# Shaping a nanobody against an SMI1/KNR4 family protein

The nanobody covers a mixed surface on an SMI1/KNR4 family protein from Planctomycetia. A β-strand offers backbone groups for hydrogen bonding, while nearby strands, helices and loops present both hydrophobic and polar side chains. All structures and binding effects here are computed, not measured, and may be mistaken.

Target sequence: MAFVKLLPPEGGAPLSVADVIRRLADEFAEVHADPDAGQDHVAGMIAATLRFSDALPGKWERLARLQSVQHAAVCVSFGDDLGNVAACCVMPDSELFFGSPDEVDGPAWPLVERAASALGYRVDAG

Starting nanobody: QVQLQESGGGLVQAGGSLRLSCAASGHTFSVYGMGWFRQAPGKEREFVGAIFLSGGFASYADSVKDRFTISRDNAKNTVYLEMNNLKPEDTAVYYCAASFSFFYIGVGEEDYDYWGQGTQVTVSS

Co-folded model of the target and the binder:
């Protein structure tokens, strides 16, 4: 299962999680960091997904995705002036995990690129 | 399948308030995001606002910002649209929509997987 990720620059020092959040807040007019810890937010999404019917297409892939980011330090949402919102999980090593390429293709992609530019991070599209 | 049912529409005077509900039913009852759209007579359907169900982040179209509030009750699998200071231009059929995307909610109809049947809101002058 592939994620679109933002990674520190090769040969450069990674930002702290706090610095990632600060730079995103400087770049985007509206930034929301989940007031629960990242682990609590992801656990809530896992619990919600488990309530889906077992026959729902993609249920188990969604669970695997959520479990792979269960150690996120924080989950952050930010949006453009049209109302589109992207979310990502910021890991303790300051890597940012967005959805799969199919989920972020289209209107979400400019948000990912703006975030990469604001952080000085590189995009790894898998 | 997820089934969405809007309720709470009706006739209200300008300046008044109304609360719409959108209940998700069937065997699967949590989605990652819910959106509200509306369609006025003779116009294209337009984005009103959306909310991530787990994190509670809500986004709004400029025309309704500060007057409308989206909230959720995850125990009831229900999302609400609280509309205050209603104006005649808010008259429309209001639709709720649901998305299974964890990482993105958008303003486009194509970003949503399931749709309700709509509820009429009429704001008289």
């Amino acid at each position: 299962m592939a994620f679109v990720k933002l990674l520190p620059p090769e040969g450069g020092a990674p930002l702290s999680v706090a610095d990632v959040i600060r730079r995103l807040a400087d770049e985007f007019a509206e930034v929301h960091a989940d007031p629960d810890a990242g682990q609590d937010h992801v656990a809530g999404m896992i619990a919600a997904t488990l309530r889906f019917s077992d026959a729902l297409p993609g249920k188990w892939e969604r669970l695997a995705r959520l479990q792979s980011v269960q150690h996120a330090a924080v989950c952050v949402s930010f949006g453009d002036d049209l109302g589109n919102v992207a979310a990502c999980c910021v890991m303790p090593d300051s890597e940012l995990f967005f959805g799969s390429p199919d989920e972020v293709d289209g209107p979400a992609w400019p948000l990912v690129e703006r975030a990469a530019s604001a952080l000085g991070y590189r995009v790894d599209a898998g | 399948q997820v089934q969405l049912q809007e309720s709470g529409g009706g006739l209200v005077q300008a300046g008044g308030s109304l609360r719409l509900s959108c209940a998700a039913s069937g065997h699967t009852f949590s989605v990652y995001g819910m959106g509200w759209f509306r369609q006025a007579p003779g116009k294209e359907r337009e984005f009103v606002g959306a909310i991530f169900l787990s994190g509670g982040f809500a986004s709004y179209a400029d025309s309704v910002k500060d007057r409308f509030t989206i909230s959720r009750d995850n125990a009831k699998n229900t999302v609400y649209l609280e509309m205050n200071n209603l104006k005649p231009e808010d008259t429309a059929v209001y639709y709720c929509a649901a998305s299974f995307s964890f990482f993105y909610i958008g303003v486009g109809e194509e970003d949503y997987d399931y749709w309700g049947q709509g509820t009429q809101v009429t704001v008289s002058s």

Residues are numbered sequentially along each chain, not by an antibody scheme. In the binder's CDR3 loop, F103 and I105 pair their backbones with target A87 and V85. From CDR2, binder F52 and F57 also rest against target V85. Each candidate is compared with the reference, the best design so far, and every mutation is in the binder.

## 1. F100P and Y104F

Binder F100 lies against target F52, L56 and R62, and its backbone hydrogen-bonds to that arginine. Binder Y104 hydrogen-bonds to target N84 and contacts target V85, P107 and A108. With proline and phenylalanine in their places, the predicted effect is about neutral, and the starting design remains the reference.

P100 only grazes target R62, while F104 keeps the tyrosine's packing without its hydrogen bond. Binder F102 gains contact with target R62, which may compensate. Neither the ring at 100 nor the hydroxyl at 104 appears essential, although opposing effects could cancel.

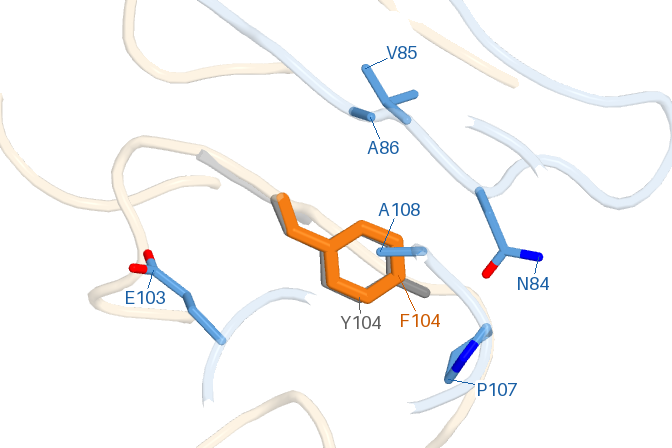
Y104F, with the old side chain in gray, the new one in orange, and target residues including N84, P107 and A108 in blue. The close-ups each come from a single predicted structure, whose polar contacts are dashed; the description keeps to bonds found in a majority of the models.

## 2. S101N and D111N

Both mutations put asparagine in CDR3. Binder S101 only brushes target R62 and E103, and binder D111 has no lasting contact. The candidate outperforms the reference in silico by a wide margin, and both mutations are carried forward.

N101 fits against target E103 and hydrogen-bonds to its backbone, although binder Y104 loses contact with target V85. The longer amide plausibly reaches a partner that serine cannot. N111 stays off the interface, but removing its charge could also contribute.

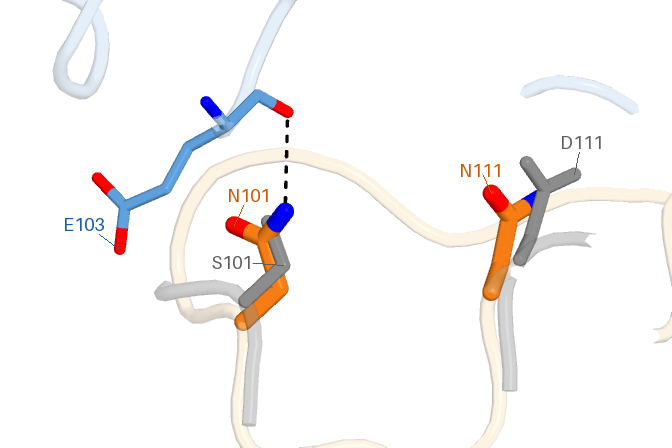
S101N and D111N, shown with target E103.

## 3. G55Y and F57G

In CDR2, G55 lies at the fringe of target D34 and H41, while F57 spreads across target E30, H32, S77, F78 and V85. Adding a ring at 55 and removing the one at 57 is computed to be strongly unfavorable.

Y55 meets target C75 and A87, G57 scarcely reaches target S77, and the binder shifts. The new ring probably cannot replace the broad packing of the old one.

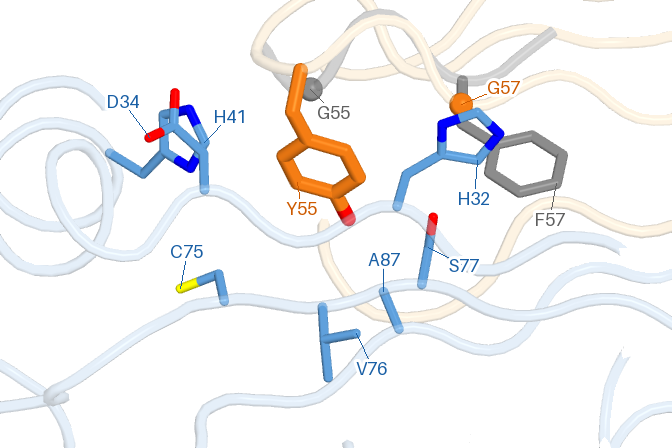
F57G and G55Y among target residues including H32, C75, S77 and A87.

## 4. S54K and Y104H

Lysine replaces binder S54, which skims target D34 and H41. Histidine replaces binder Y104, which sits against target N84, P107 and A108. By the score, the result is far inferior.

No reliable binding pose emerges, so new contacts cannot be assigned. Histidine may be too small and polar for the proline and alanine surface, or lysine may crowd the CDR2 edge.

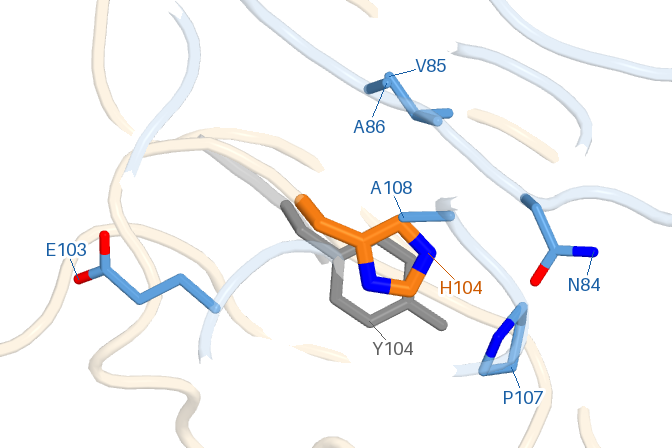
Y104H beside target N84, V85, P107 and A108.

## 5. Y32V and E110G

In CDR1, Y32 hydrogen-bonds to target T49 and leans on target F52 and R62. Binder E110 makes no persistent contact. Changing them to valine and glycine has a positive predicted effect, and this candidate becomes the reference.

V32 only just reaches target A48, and G110 remains out of contact, so these contacts do not explain the gain. A smaller residue might let CDR1 settle differently, or the loss of a negative charge might suit this acidic target.

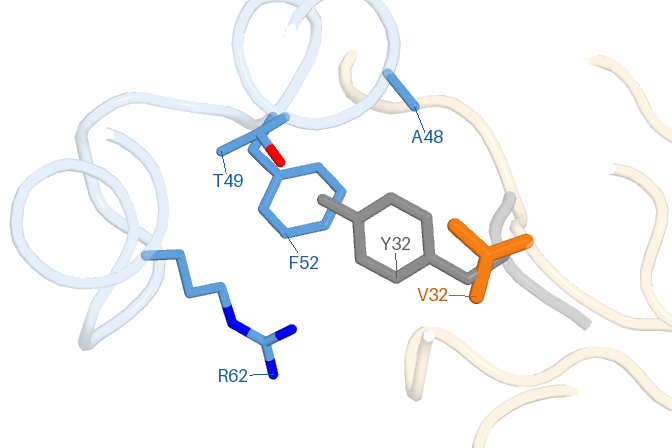
Y32V with target A48, T49, F52 and R62.

## 6. F57I and Y104L

Aliphatic side chains replace binder F57, on the strand surface around target S77, and binder Y104, beside target N84 and P107. This pair underperforms badly in silico.

The binder can no longer be placed with confidence. Both replacements are hydrophobic, which suggests that a flat aromatic shape matters at one or both positions.

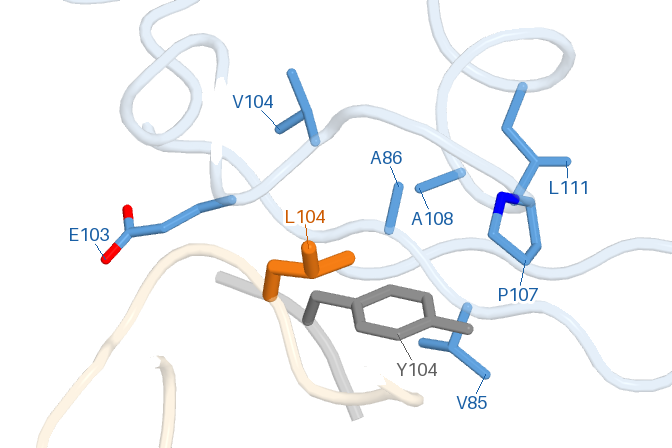
Y104L near target V85, P107, A108 and L111.

## 7. S30T and S54T

In the current reference, binder S30 nestles against target A48 and R51, and binder S54 hydrogen-bonds to target H41. Each gains a methyl group as threonine. The predicted effect is strongly negative.

T30 makes only glancing contact with target L56 and R62, and T54 touches target H41 without the hydrogen bond. Other CDR1 residues gain contacts, but binder F57 loses target F78 and binder F100 loses target F52. Branching at either serine may disturb a close fit.

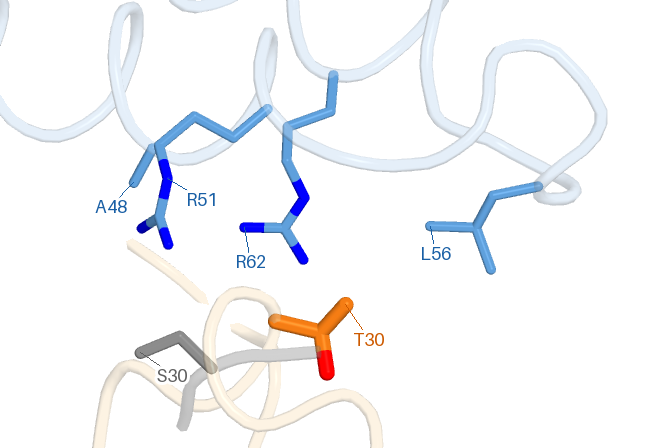
S30T with target A48, R51, L56 and R62.

## 8. F57R and F103M

Arginine replaces binder F57, whose neighbors include target E30, F78 and V85. Methionine replaces binder F103, which pairs with the backbone of target A87 and covers target F98, G99 and E103. The candidate is greatly inferior by the score.

Its binding geometry is unresolved. Arginine could in principle pair with target E30, but losing one or both rings probably outweighs any such benefit.

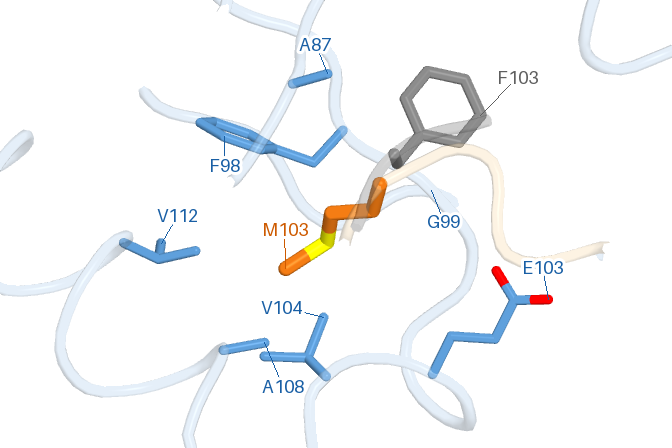
F103M near target A87, F98, G99 and E103.

## 9. F52I and Y104H

Binder F52 rests on target V85 and A87, and binder Y104 spans target N84, V85, P107 and A108. Substituting isoleucine and histidine is computed to be highly unfavorable.

As in candidate 4, no dependable pose results. The shared Y104H is a natural suspect, but it has a partner mutation each time, and isoleucine may also cover the strand poorly.

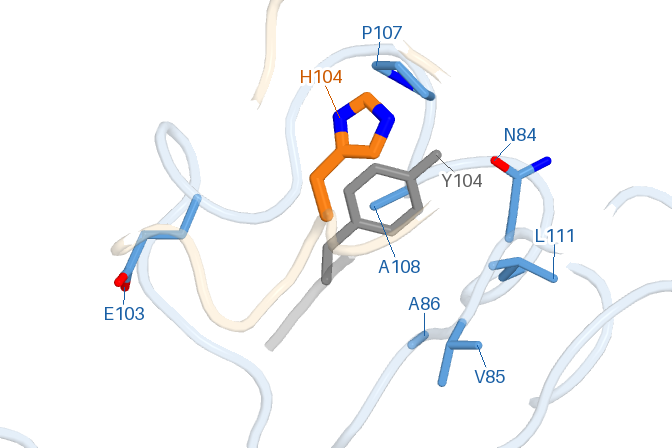
Y104H near target N84, P107 and A108, with the variant laid onto the earlier design's pose.

## 10. T28H and N101G

Binder T28, in marginal contact with target R51, becomes histidine. Binder N101, bonded to the backbone of target E103, becomes glycine. In silico, the combination underperforms by a large margin.

H28 merely skims target A48 and R51, while G101 loses the hydrogen bond and most of the packing. That loss, perhaps with added CDR3 flexibility, is the likelier cause.

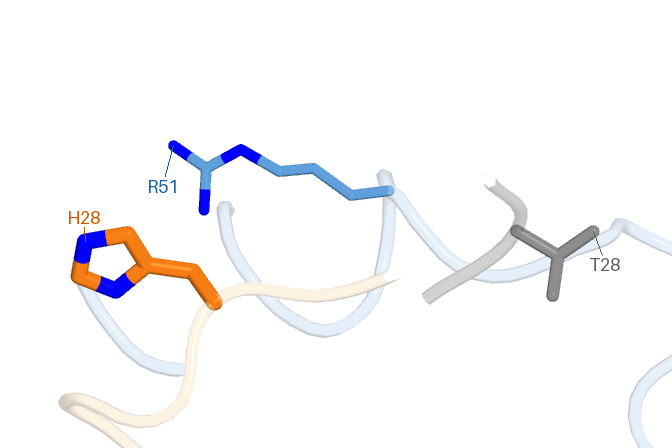
T28H beside target R51, with the old binder laid onto the new pose.

## 11. F29S and Y104F

Binder F29 forms a backbone-to-backbone hydrogen bond with target R51 and sets its ring against target F52 and L56. It becomes serine, while binder Y104, bonded to target N84, loses its hydroxyl. The predicted effect is large and negative.

S29 retains only faint contact with target A48 and R51, whereas F104 keeps the ring's packing. Because Y104F is tolerated in candidate 1, albeit in another background, F29S probably accounts for most of the decline.

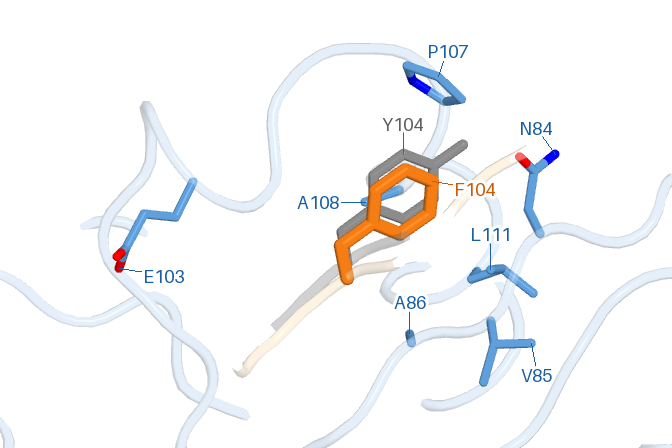
Y104F among target N84, V85, P107 and A108.

## 12. Y104H and I105V

Binder Y104 occupies the patch around target N84 and P107, and binder I105 both touches target V85 and pairs with its backbone. With histidine and valine here, the design is far inferior by the score.

No trustworthy pose is found. This adds to the case against histidine at 104, although shortening I105 may also loosen the strand pairing.

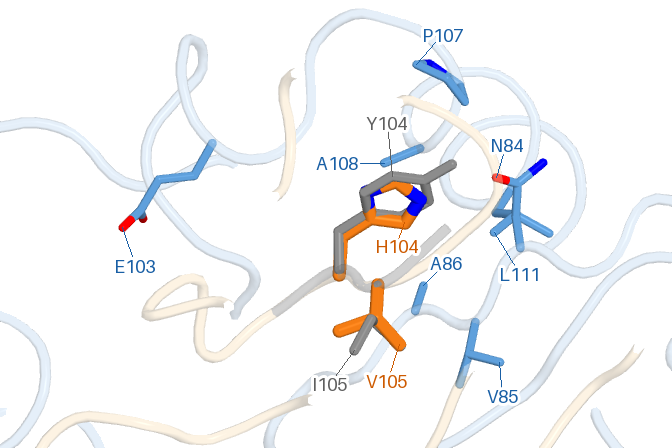
Y104H and I105V with target N84, V85, P107 and A108.

## 13. S30V and I105Y

Valine replaces binder S30, next to target A48 and R51, and tyrosine replaces binder I105, paired with target V85. The change is computed to be very unfavorable.

The binder's placement is too uncertain to read contacts from. Tyrosine may be too bulky beside the strand, and valine repeats the branching that threonine brings to position 30 in candidate 7.

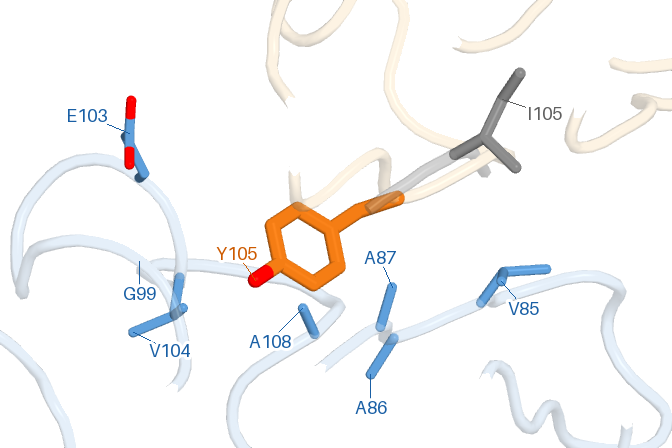
I105Y beside target V85, A86 and A87.

## 14. G55T and N101H

Binder G55, which lightly touches target H32 and H41, becomes threonine. Binder N101, bonded to the backbone of target E103, becomes histidine. The candidate underperforms heavily in silico.

H101 still hydrogen-bonds to target E103, but no longer to its backbone, and T55 grazes target H32 and S77. Despite gains elsewhere, binder Y104 loses target P107 and binder V107 loses target G83. A ring at 101 may displace CDR3, or CDR2 may need glycine's conformational freedom.

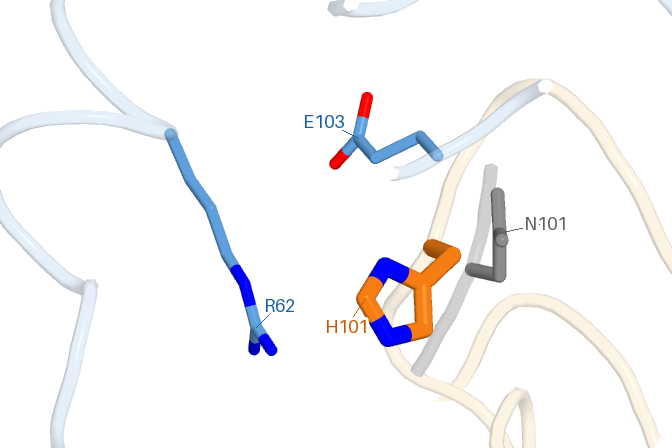
N101H with target R62 and E103.

## 15. F29S and N101F

Serine replaces binder F29, which engages target R51, F52 and L56, and phenylalanine replaces binder N101 at target E103. The predicted effect is sharply negative.

S29 again makes little contact. F101 lies against target E103, but its side chain cannot hydrogen-bond. The same CDR3 contacts disappear as in candidate 14, consistent with a ring at 101 unsettling the loop, although F29S could explain much of the outcome.

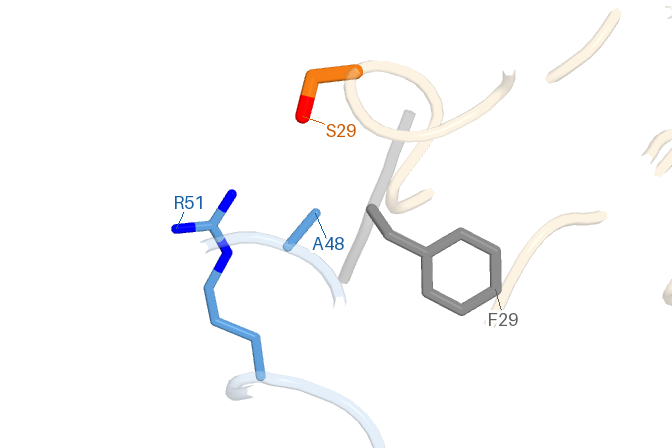
F29S near target A48 and R51, with the old binder laid onto the new pose.

## The resulting design

Candidate 5 is the overall best, carrying Y32V, S101N, E110G and D111N. It is far superior to the starting design by the score, and its interface is predicted with moderate confidence.

Final sequence: QVQLQESGGGLVQAGGSLRLSCAASGHTFSVVGMGWFRQAPGKEREFVGAIFLSGGFASYADSVKDRFTISRDNAKNTVYLEMNNLKPEDTAVYYCAASFNFFYIGVGEGNYDYWGQGTQVTVSS

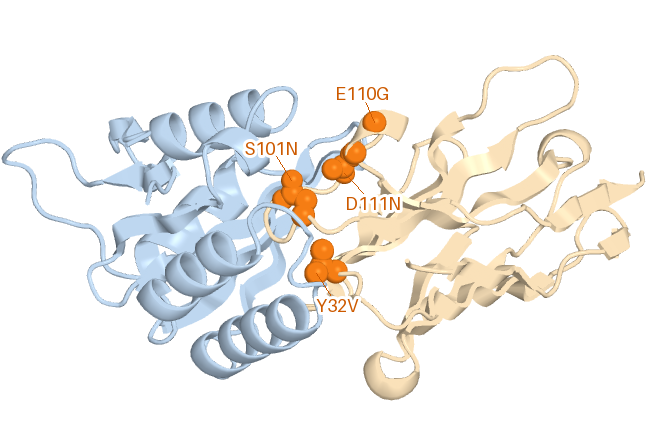
The final complex, with the target in pale blue, the binder in pale orange and the side chains that differ from the start as orange spheres.

## What this target wants from a binder

The predictions favor a CDR3 that pairs with target V85 and A87 through the backbones of binder I105 and F103, surrounded by aromatic packing. Binder F52 and F57 cover the strand surface, binder F103 meets target F98, and tyrosine at 104, or possibly phenylalanine, covers target P107 and A108. On the helical side, binder F102 lies against target M45, A48 and L66, while binder F29 reaches target F52 and L56.

Around this core, the predictions favor compact side chains: asparagine at 101 to reach the backbone of target E103, serine at 54 to bond with target H41, serine at 30 and glycine at 55. Valine at 32 and uncharged residues at 110 and 111 accompany the gains without a clear contact role.

Because the mutations come in pairs, rules for single positions remain inferences. With that caution, the predictions argue against removing the rings at binder positions 29, 52, 57 and 103, and against histidine or leucine at 104. They also disfavor glycine or a ring at 101, branching at 30 and 54, and exchanging isoleucine at 105 for valine or tyrosine.